# Side-chain requirements for a minibinder against a putative pre-16S rRNA nuclease

A surface that mixes greasy and charged groups poses a double problem: a binder must cover hydrocarbon without depriving nearby charges of water or a partner. This site on a bacterial putative pre-16S rRNA nuclease was such a surface, with a loop of methionines, isoleucine and acidic residues flanked by strands and helices. Every structure and binding outcome described here was computed, not measured.

Target sequence: MRILALDHGTRRVGVAVSDEMKMIASPLEYIPAEPFADFLLRLEEILREKEVELILIGMPRNMDGSYGPATLKVQEFVAALKETIAIPIKTLDERLTTVQAQKFLIQGNVRRDKRKEKVDKTAAAILLQSYLDSAGAS

The starting minibinder, which served as the first baseline: QGISLVDLSDEVYREMKKQGPKFTRKSLAKIMKKYKGNFTSDYFMYMFKRLERKVRRYLRRFRRRLRRRNQ

Predicted starting complex, target first:
């Protein structure tokens, strides 16, 4: 069974999945965030196909660690998912941690080969990889 | 479509399940070598090396569990 991560956005949701041994994360796809019913249909299809046991969702924060409007939207998104999805959902605090720093590196230091960089280093994949690295220590 | 590190790791997992106790560090090295040329970026090479270390650690645990089941 695998772990899946979602990077919520207003236009689209980034999806990443782990390998079966939970050692490595890779980007899977982006799903349009709206209509929510269509998003759910695609997400449920992925959850079955990849045999997902856990969903991770990053909770965004302002640079100073405070909650902002994006946090509220993610909280609403999580609540909506829990009404339908039976798979456990875990939220991860994205304050100035390794995950947050890597997100800034993606946005600020985009490589000249943008096609390859986007495939390798999505926010969802970085979040998931950080979780796998921490869980692998335990 | 490129080969991902998840695809590589999943092949290792399938071969470990298929071969059981016959899957060794040499078996792992053969699979990793086959895919090494597919990953050219510094990021992928960094993650490739990290994956190899994690799988070696997992392989030790996997072989211990097989021994316990046979007892």
């Amino acid at each position: 069974m695998r772990i899946l991560a979602l990077d919520h956005g207003t236009r689209r949701v980034g999806v990443a999945v782990s390998d079966e041994m939970k050692m490595i994360a890779s980007p899977l796809e982006y799903i349009p965030a709206e209509p929510f019913a269509d998003f759910l249909l695609r997400l449920e299809e992925i959850l079955r196909e990849k045999e997902v046991e856990l969903i991770l969702i990053g909770m965004p924060r302002n640079m100073d660690g405070s909650y902002g409007p994006a946090t509220l939207k993610v909280q609403e998104f999580v609540a909506a998912l829990k009404e339908t999805i039976a798979i456990p959902i875990k939220t991860l605090d994205e304050r100035l941690t390794t995950v947050q720093a890597q997100k800034f590196l993606i946005q600020g230091n985009v490589r000249r080969d943008k096609r390859k960089e986007k495939v390798d280093k999505t926010a969802a994949a970085i979040l998931l990889q950080s979780y796998l690295d921490s869980a692998g220590a335990s | 479509q490129g080969i991902s590190l998840v695809d590589l790791s999943d092949e290792v997992y399938r071969e470990m399940k298929k071969q059981g106790p016959k899957f060794t560090r040499k078996s792992l090295a053969k699979i990793m070598k086959k895919y090494k040329g597919n990953f050219t970026s510094d990021y992928f090479m960094y993650m490739f090396k990290r994956l190899e270390r994690k799988v070696r650690r997992y392989l030790r645990r996997f072989r211990r569990r097989l021994r316990r089941r046979n007892q």

## 1. Y13R+D42P

With Y13R+D42P in place, predicted binding rose. In the binder's first helix, Y13 had rested against target E20 and M21; arginine preserved both contacts and added a salt bridge to E20. In the third helix, D42 had no stable partner, while proline grazed target G108. The charge pair plausibly helped, although neither edit was tested alone. Both entered the baseline.

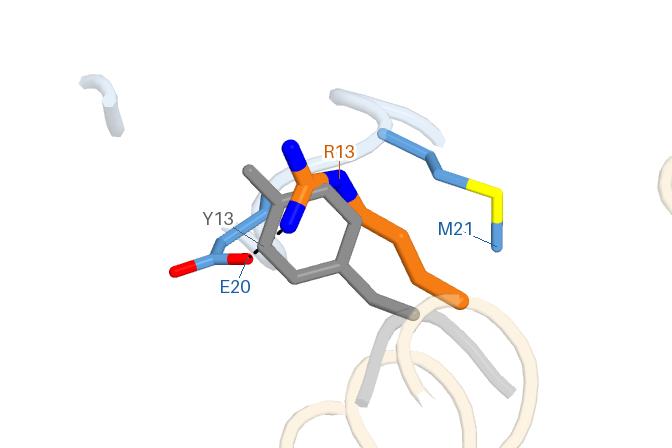
Y13R beside target E20 and M21, with the old side chain gray, the new one orange and target residues blue. Each close-up shows one of several predicted models, with close polar atoms joined by dashes; the description keeps to bonds found in a majority of the models.

## 2. V6A

What V6A produced was far weaker predicted binding. Binder V6, in the first helix, had nestled among target S18, D19 and I24 through S26. Alanine retained only D19 packing and made a backbone hydrogen bond to S26. Binder L51 also left target I24, and binder K54 lost its hydrogen bond to the target M23 backbone, suggesting that the loosening spread. V6 was retained.

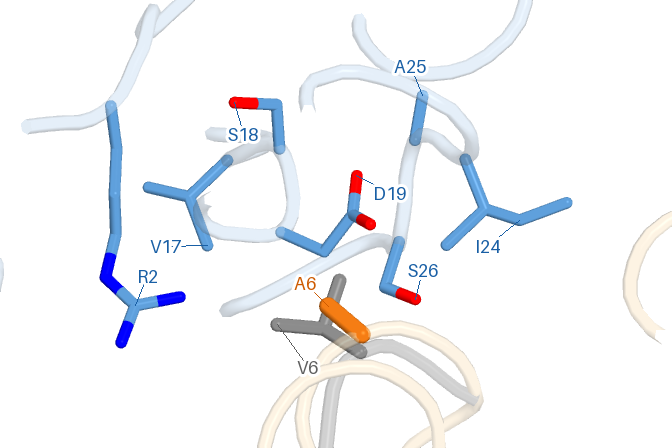
V6A among target D19, I24, A25 and S26.

## 3. R13M+M47S+Y58I

Upon R13M+M47S+Y58I, the complex was predicted to form far less readily, and the baseline stood. No reliable placement emerged, so only the former contacts could be interpreted. Methionine lacked the charge that had paired with target E20, while the third-helix edits shrank side chains that had covered target I24 and Q129 (binder M47) and target M23 (binder Y58).

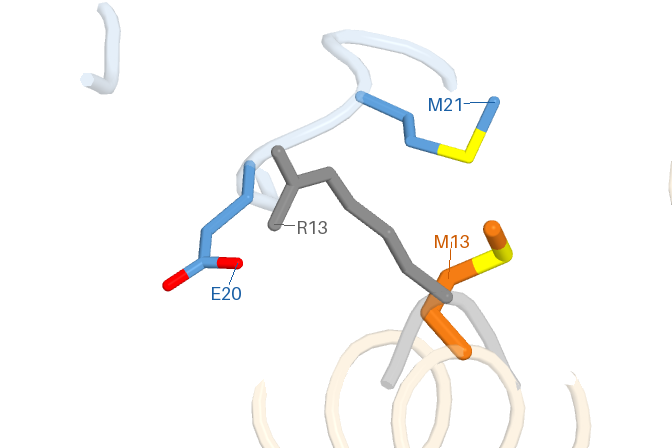
R13M near target E20 and M21.

## 4. D10Q+K54N

With D10Q+K54N in place, computed binding fell steeply, and the mutant, whose position was uncertain, was set aside. Binder D10 and K54 had formed salt bridges with target R2 and D133, respectively, and hydrogen bonds to the target loop's backbone. Neutral amides presumably removed an electrostatic anchor from each contacting helix.

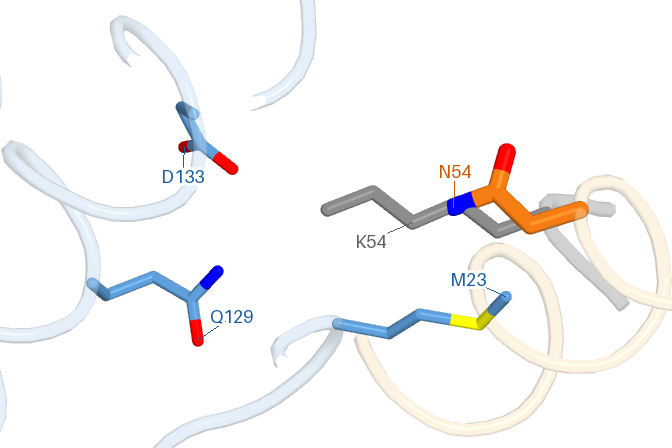
K54N, superimposed on the baseline pose, with target M23, Q129 and D133.

## 5. L5I+V6T

L5I+V6T produced much weaker modelled binding and was not kept. Binder I5 still met target I24, as leucine had. T6 reproduced valine's packing except at target A25, while binder D10 and L51 lost packing against target D19 and I24, respectively. A hydroxyl may have been costly to bury where a methyl had sat, though L5I could have contributed.

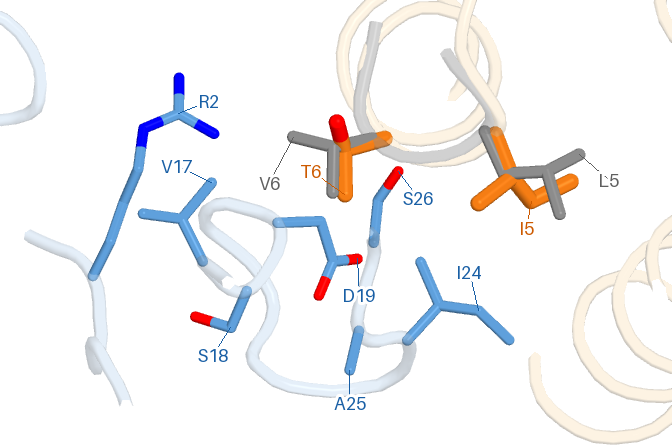
L5I+V6T facing target S18, D19 and I24 through S26.

## 6. V6G+R13V+R50V

Upon V6G+R13V+R50V, the modelled complex formed more readily, and all three edits joined the baseline. The binder shifted, and G6 merely brushed target S26. Binder V13 lay on target D19 and M21, giving up the E20 salt bridge, while position 50 exchanged its salt bridge with target D133 for packing on I24.

Binder K17 now paired with target E20, and binder S9 and M16 packed against target I24 and M21, respectively, although S9 and D10 lost hydrogen bonds to the loop. Since alanine had fared badly at position 6, smallness alone was no explanation; the combination apparently allowed a different seating.

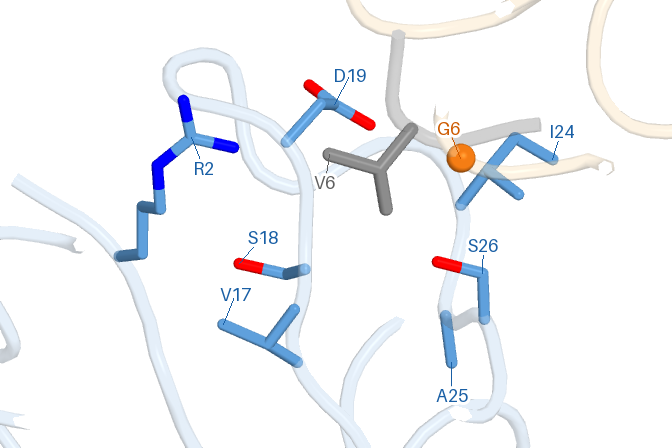
V6G amid target V17 through D19 and I24 through S26.

## 7. G6A+Y43L+K54Q

With G6A+Y43L+K54Q in place, predicted binding dropped sharply. In a shifted pose, binder A6 only skimmed target V17 and S26, and L43 lost tyrosine's contact with target K121. Binder Q54 kept a faint touch on target M23 but neither lysine's hydrogen bond nor its D133 salt bridge. These losses offered a likely explanation without singling out an edit. The baseline was unchanged.

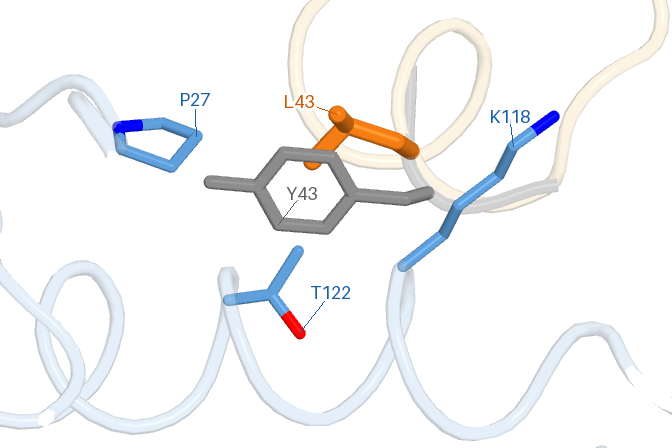
Y43L with target P27, K118 and T122, the old binder overlaid on the new pose.

## 8. F44E

What F44E produced was tighter predicted binding, and it was carried forward. Binder F44, in the third helix, had leaned on target D120, whereas glutamate made no lasting contact. The binder moved, and its Y43 left target K121 to pack against P27 and T122 and hydrogen-bond to the A25 backbone. Binder V50 lost its I24 contact, and K54 its hydrogen bond. The benefit thus seemed indirect: removing the ring, or placing an acid near target D120, may have favored a better seat for Y43.

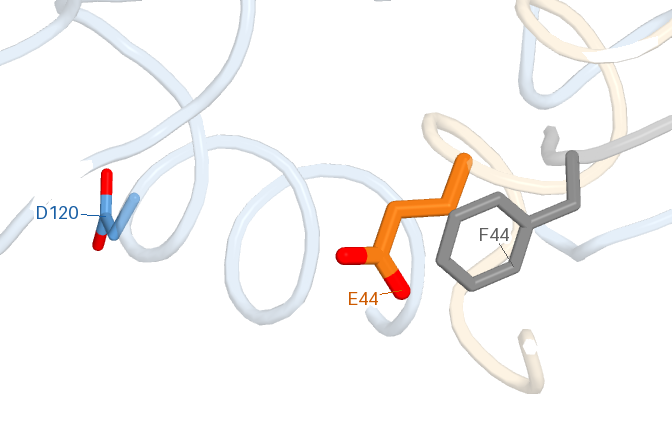
F44E and target D120.

## 9. V13Y+F39Y+Y46F

Upon V13Y+F39Y+Y46F, the computed complex formed much less readily, leaving the baseline in place. Binder Y13 contacted target E20 and M21 instead of D19 and M21, and the salt bridge from binder K17 disappeared, perhaps crowded out by the ring. Binder F46 kept target F104 but lost Q107. Position 39, in a binder loop, stayed off the interface.

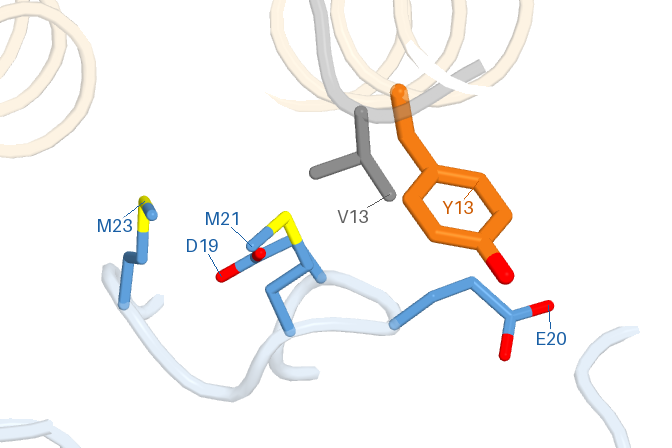
V13Y against target D19, E20, M21 and M23.

## 10. V13W+M47W

With V13W+M47W in place, expected binding fell greatly, and neither edit was kept. Binder W13 hydrogen-bonded to target D19 and covered M21 and M23, but binder M16 lost M21. Binder W47 held target Q129 while releasing I24, as binder S9 also did. The bulky indoles probably disrupted packing that new hydrogen bonds could not replace.

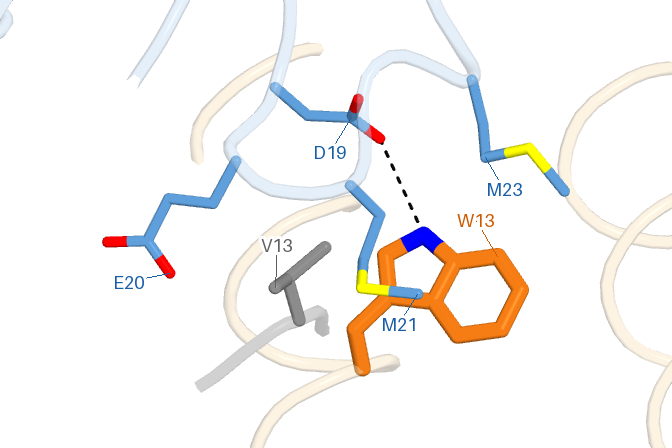
V13W alongside target D19, E20, M21 and M23.

## 11. T40D+V55W

T40D+V55W produced weaker predicted binding and was dropped. Binder loop position 40 had no persistent contact either way. In the third helix, W55 extended valine's contact with target M23 to M21, but the pose changed: binder L5, S9 and V13 each lost packing, and binder D10 approached the like-charged target D19. A local gain apparently came at the first helix's expense.

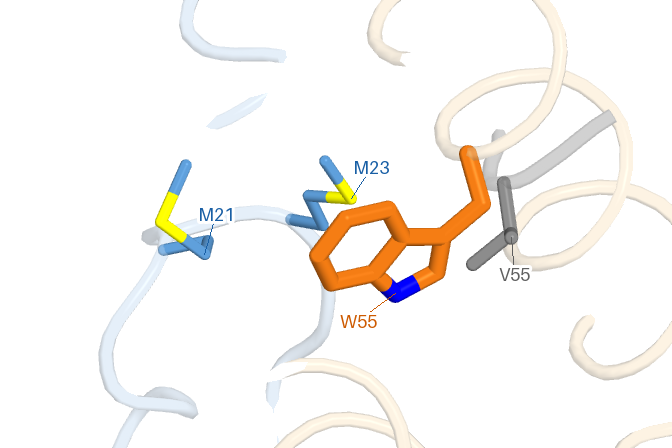
V55W next to target M21 and M23.

## 12. L5I+M47G

Upon L5I+M47G, the complex was expected to form less readily, so the baseline remained. Binder I5 preserved leucine's contacts with target I24 and S26. G47 scarcely reached target I24 and lost Q129, although binder V50 moved onto I24. The missing methionine side chain was the likelier cause, but was not isolated.

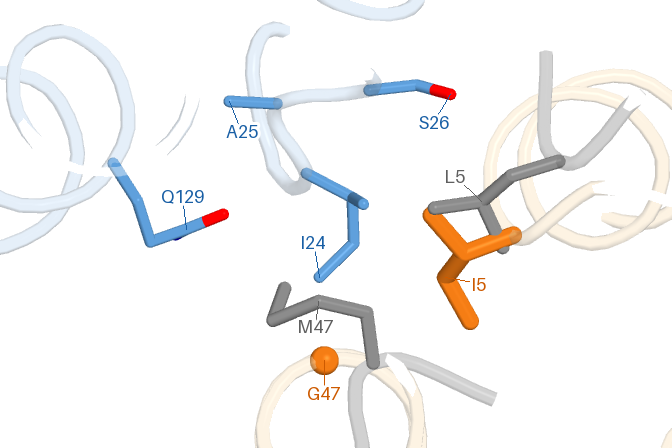
L5I+M47G with target I24, A25, S26 and Q129.

## 13. L5P+K17G+M47H

With L5P+K17G+M47H in place, modelled binding fell severely; the mutant could not be placed with confidence and was discarded. Proline and glycine may have destabilized the first helix, where L5 had covered target I24 and S26 and K17 had paired with target E20. Histidine also put a polar ring where methionine had met target I24 and Q129.

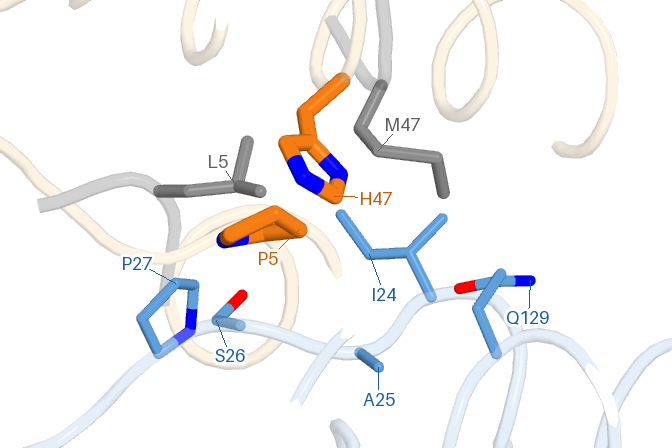
L5P+M47H, laid onto the baseline pose, near target I24, S26 and Q129.

## 14. L5F+Y46W

What L5F+Y46W produced was far weaker computed binding. Binder F5 retained target I24 but lost S26. W46 abandoned target F104 and Q107 for a glancing contact with Q129, and binder Y43 also lost F104. The larger rings seemed to fit poorly, and the baseline was kept.

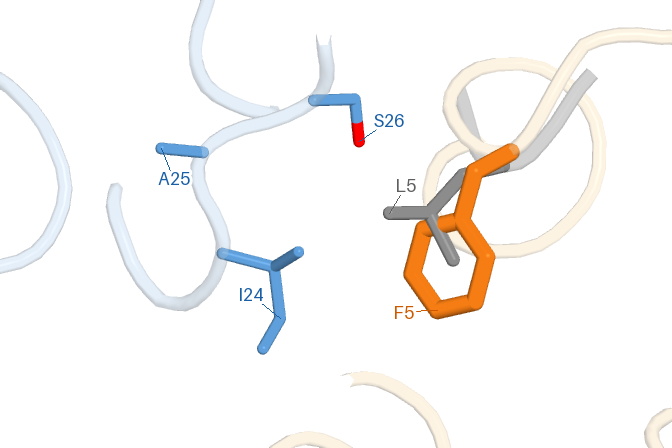
L5F beside target I24, A25 and S26.

## 15. V13Y+Y43F+Y46F

Upon V13Y+Y43F+Y46F, the predicted complex formed far less readily, and the edits were not adopted. The pose shifted, with binder F46 still on target F104 and Q107. F43 remained well packed but lacked tyrosine's hydrogen bonds to the backbone of target A25 and A125. Binder Y13 again met target E20, and the K17 salt bridge again vanished. Either polar loss could have mattered.

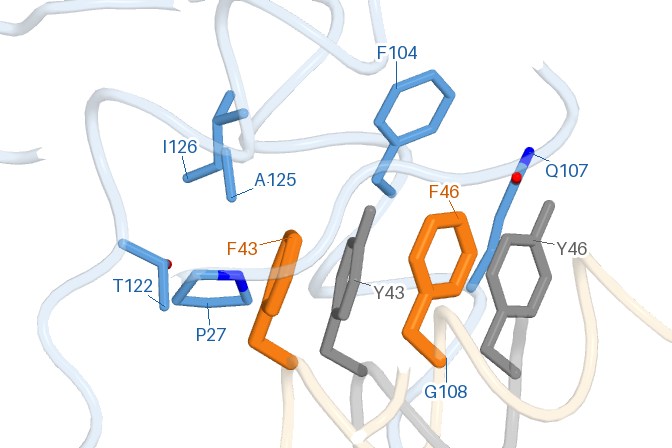
Y43F+Y46F among target P27, F104, Q107, T122 and A125.

## 16. L5V

With L5V in place, predicted binding stayed about level. Valine covered target I24 and S26 as leucine had, suggesting that a shorter aliphatic group sufficed. Binder K54 regained its hydrogen bond to the target M23 backbone without evident benefit, and L5 was retained.

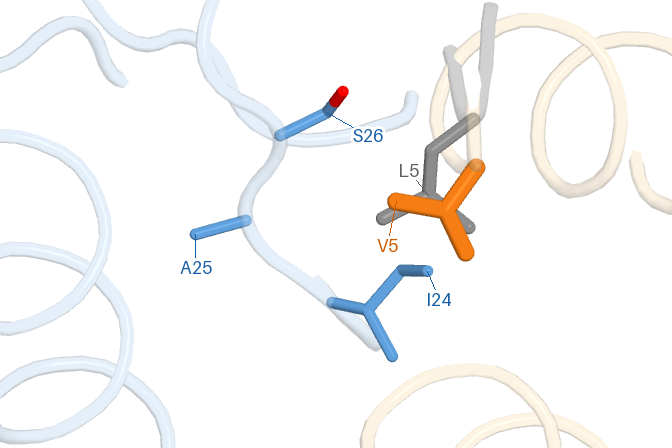
L5V facing target I24, A25 and S26.

## The best design and what the site favored

The best design was mutant 8, which carried V6G+Y13V+D42P+F44E+R50V relative to the start and was predicted to bind far better.

Its sequence: QGISLGDLSDEVVREMKKQGPKFTRKSLAKIMKKYKGNFTSPYEMYMFKVLERKVRRYLRRFRRRLRRRNQ

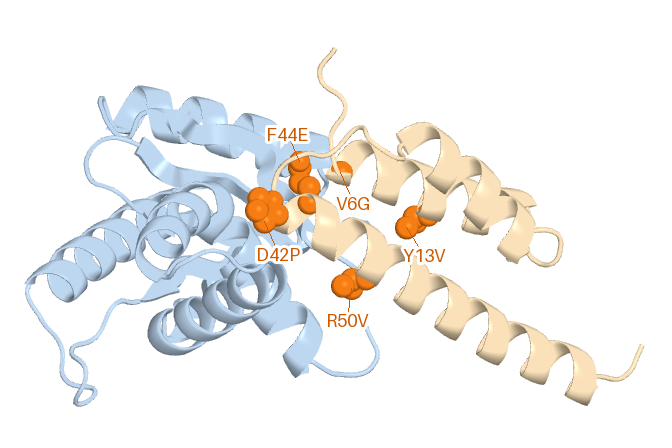
The final complex, with the target pale blue, the binder pale orange and side chains differing from the start as orange spheres.

The predictions favored moderately sized nonpolar side chains over the target loop: binder L5, M47 and L51 on target I24, V13 and M16 on target M21, and V55 on target M23. Tyrosine suited binder position 43, combining packing with hydrogen bonds to the target backbone, as well as position 46, against target F104 and Q107, and position 58, against M21. Binder D10, K17 and K54 supplied charges complementary to target R2, E20 and D133, respectively. Glutamate was preferred to phenylalanine at position 44 despite making no steady contact, while G6 and P42 were supported only in combination with other edits.

The predictions disfavored alanine in place of V6, along with combinations that neutralized those binder charges, replaced M47 or either of Y43 and Y46, or introduced bulky rings at positions 5, 13 or 55. Overall, they favored side chains that let both binder helices sit against the target together.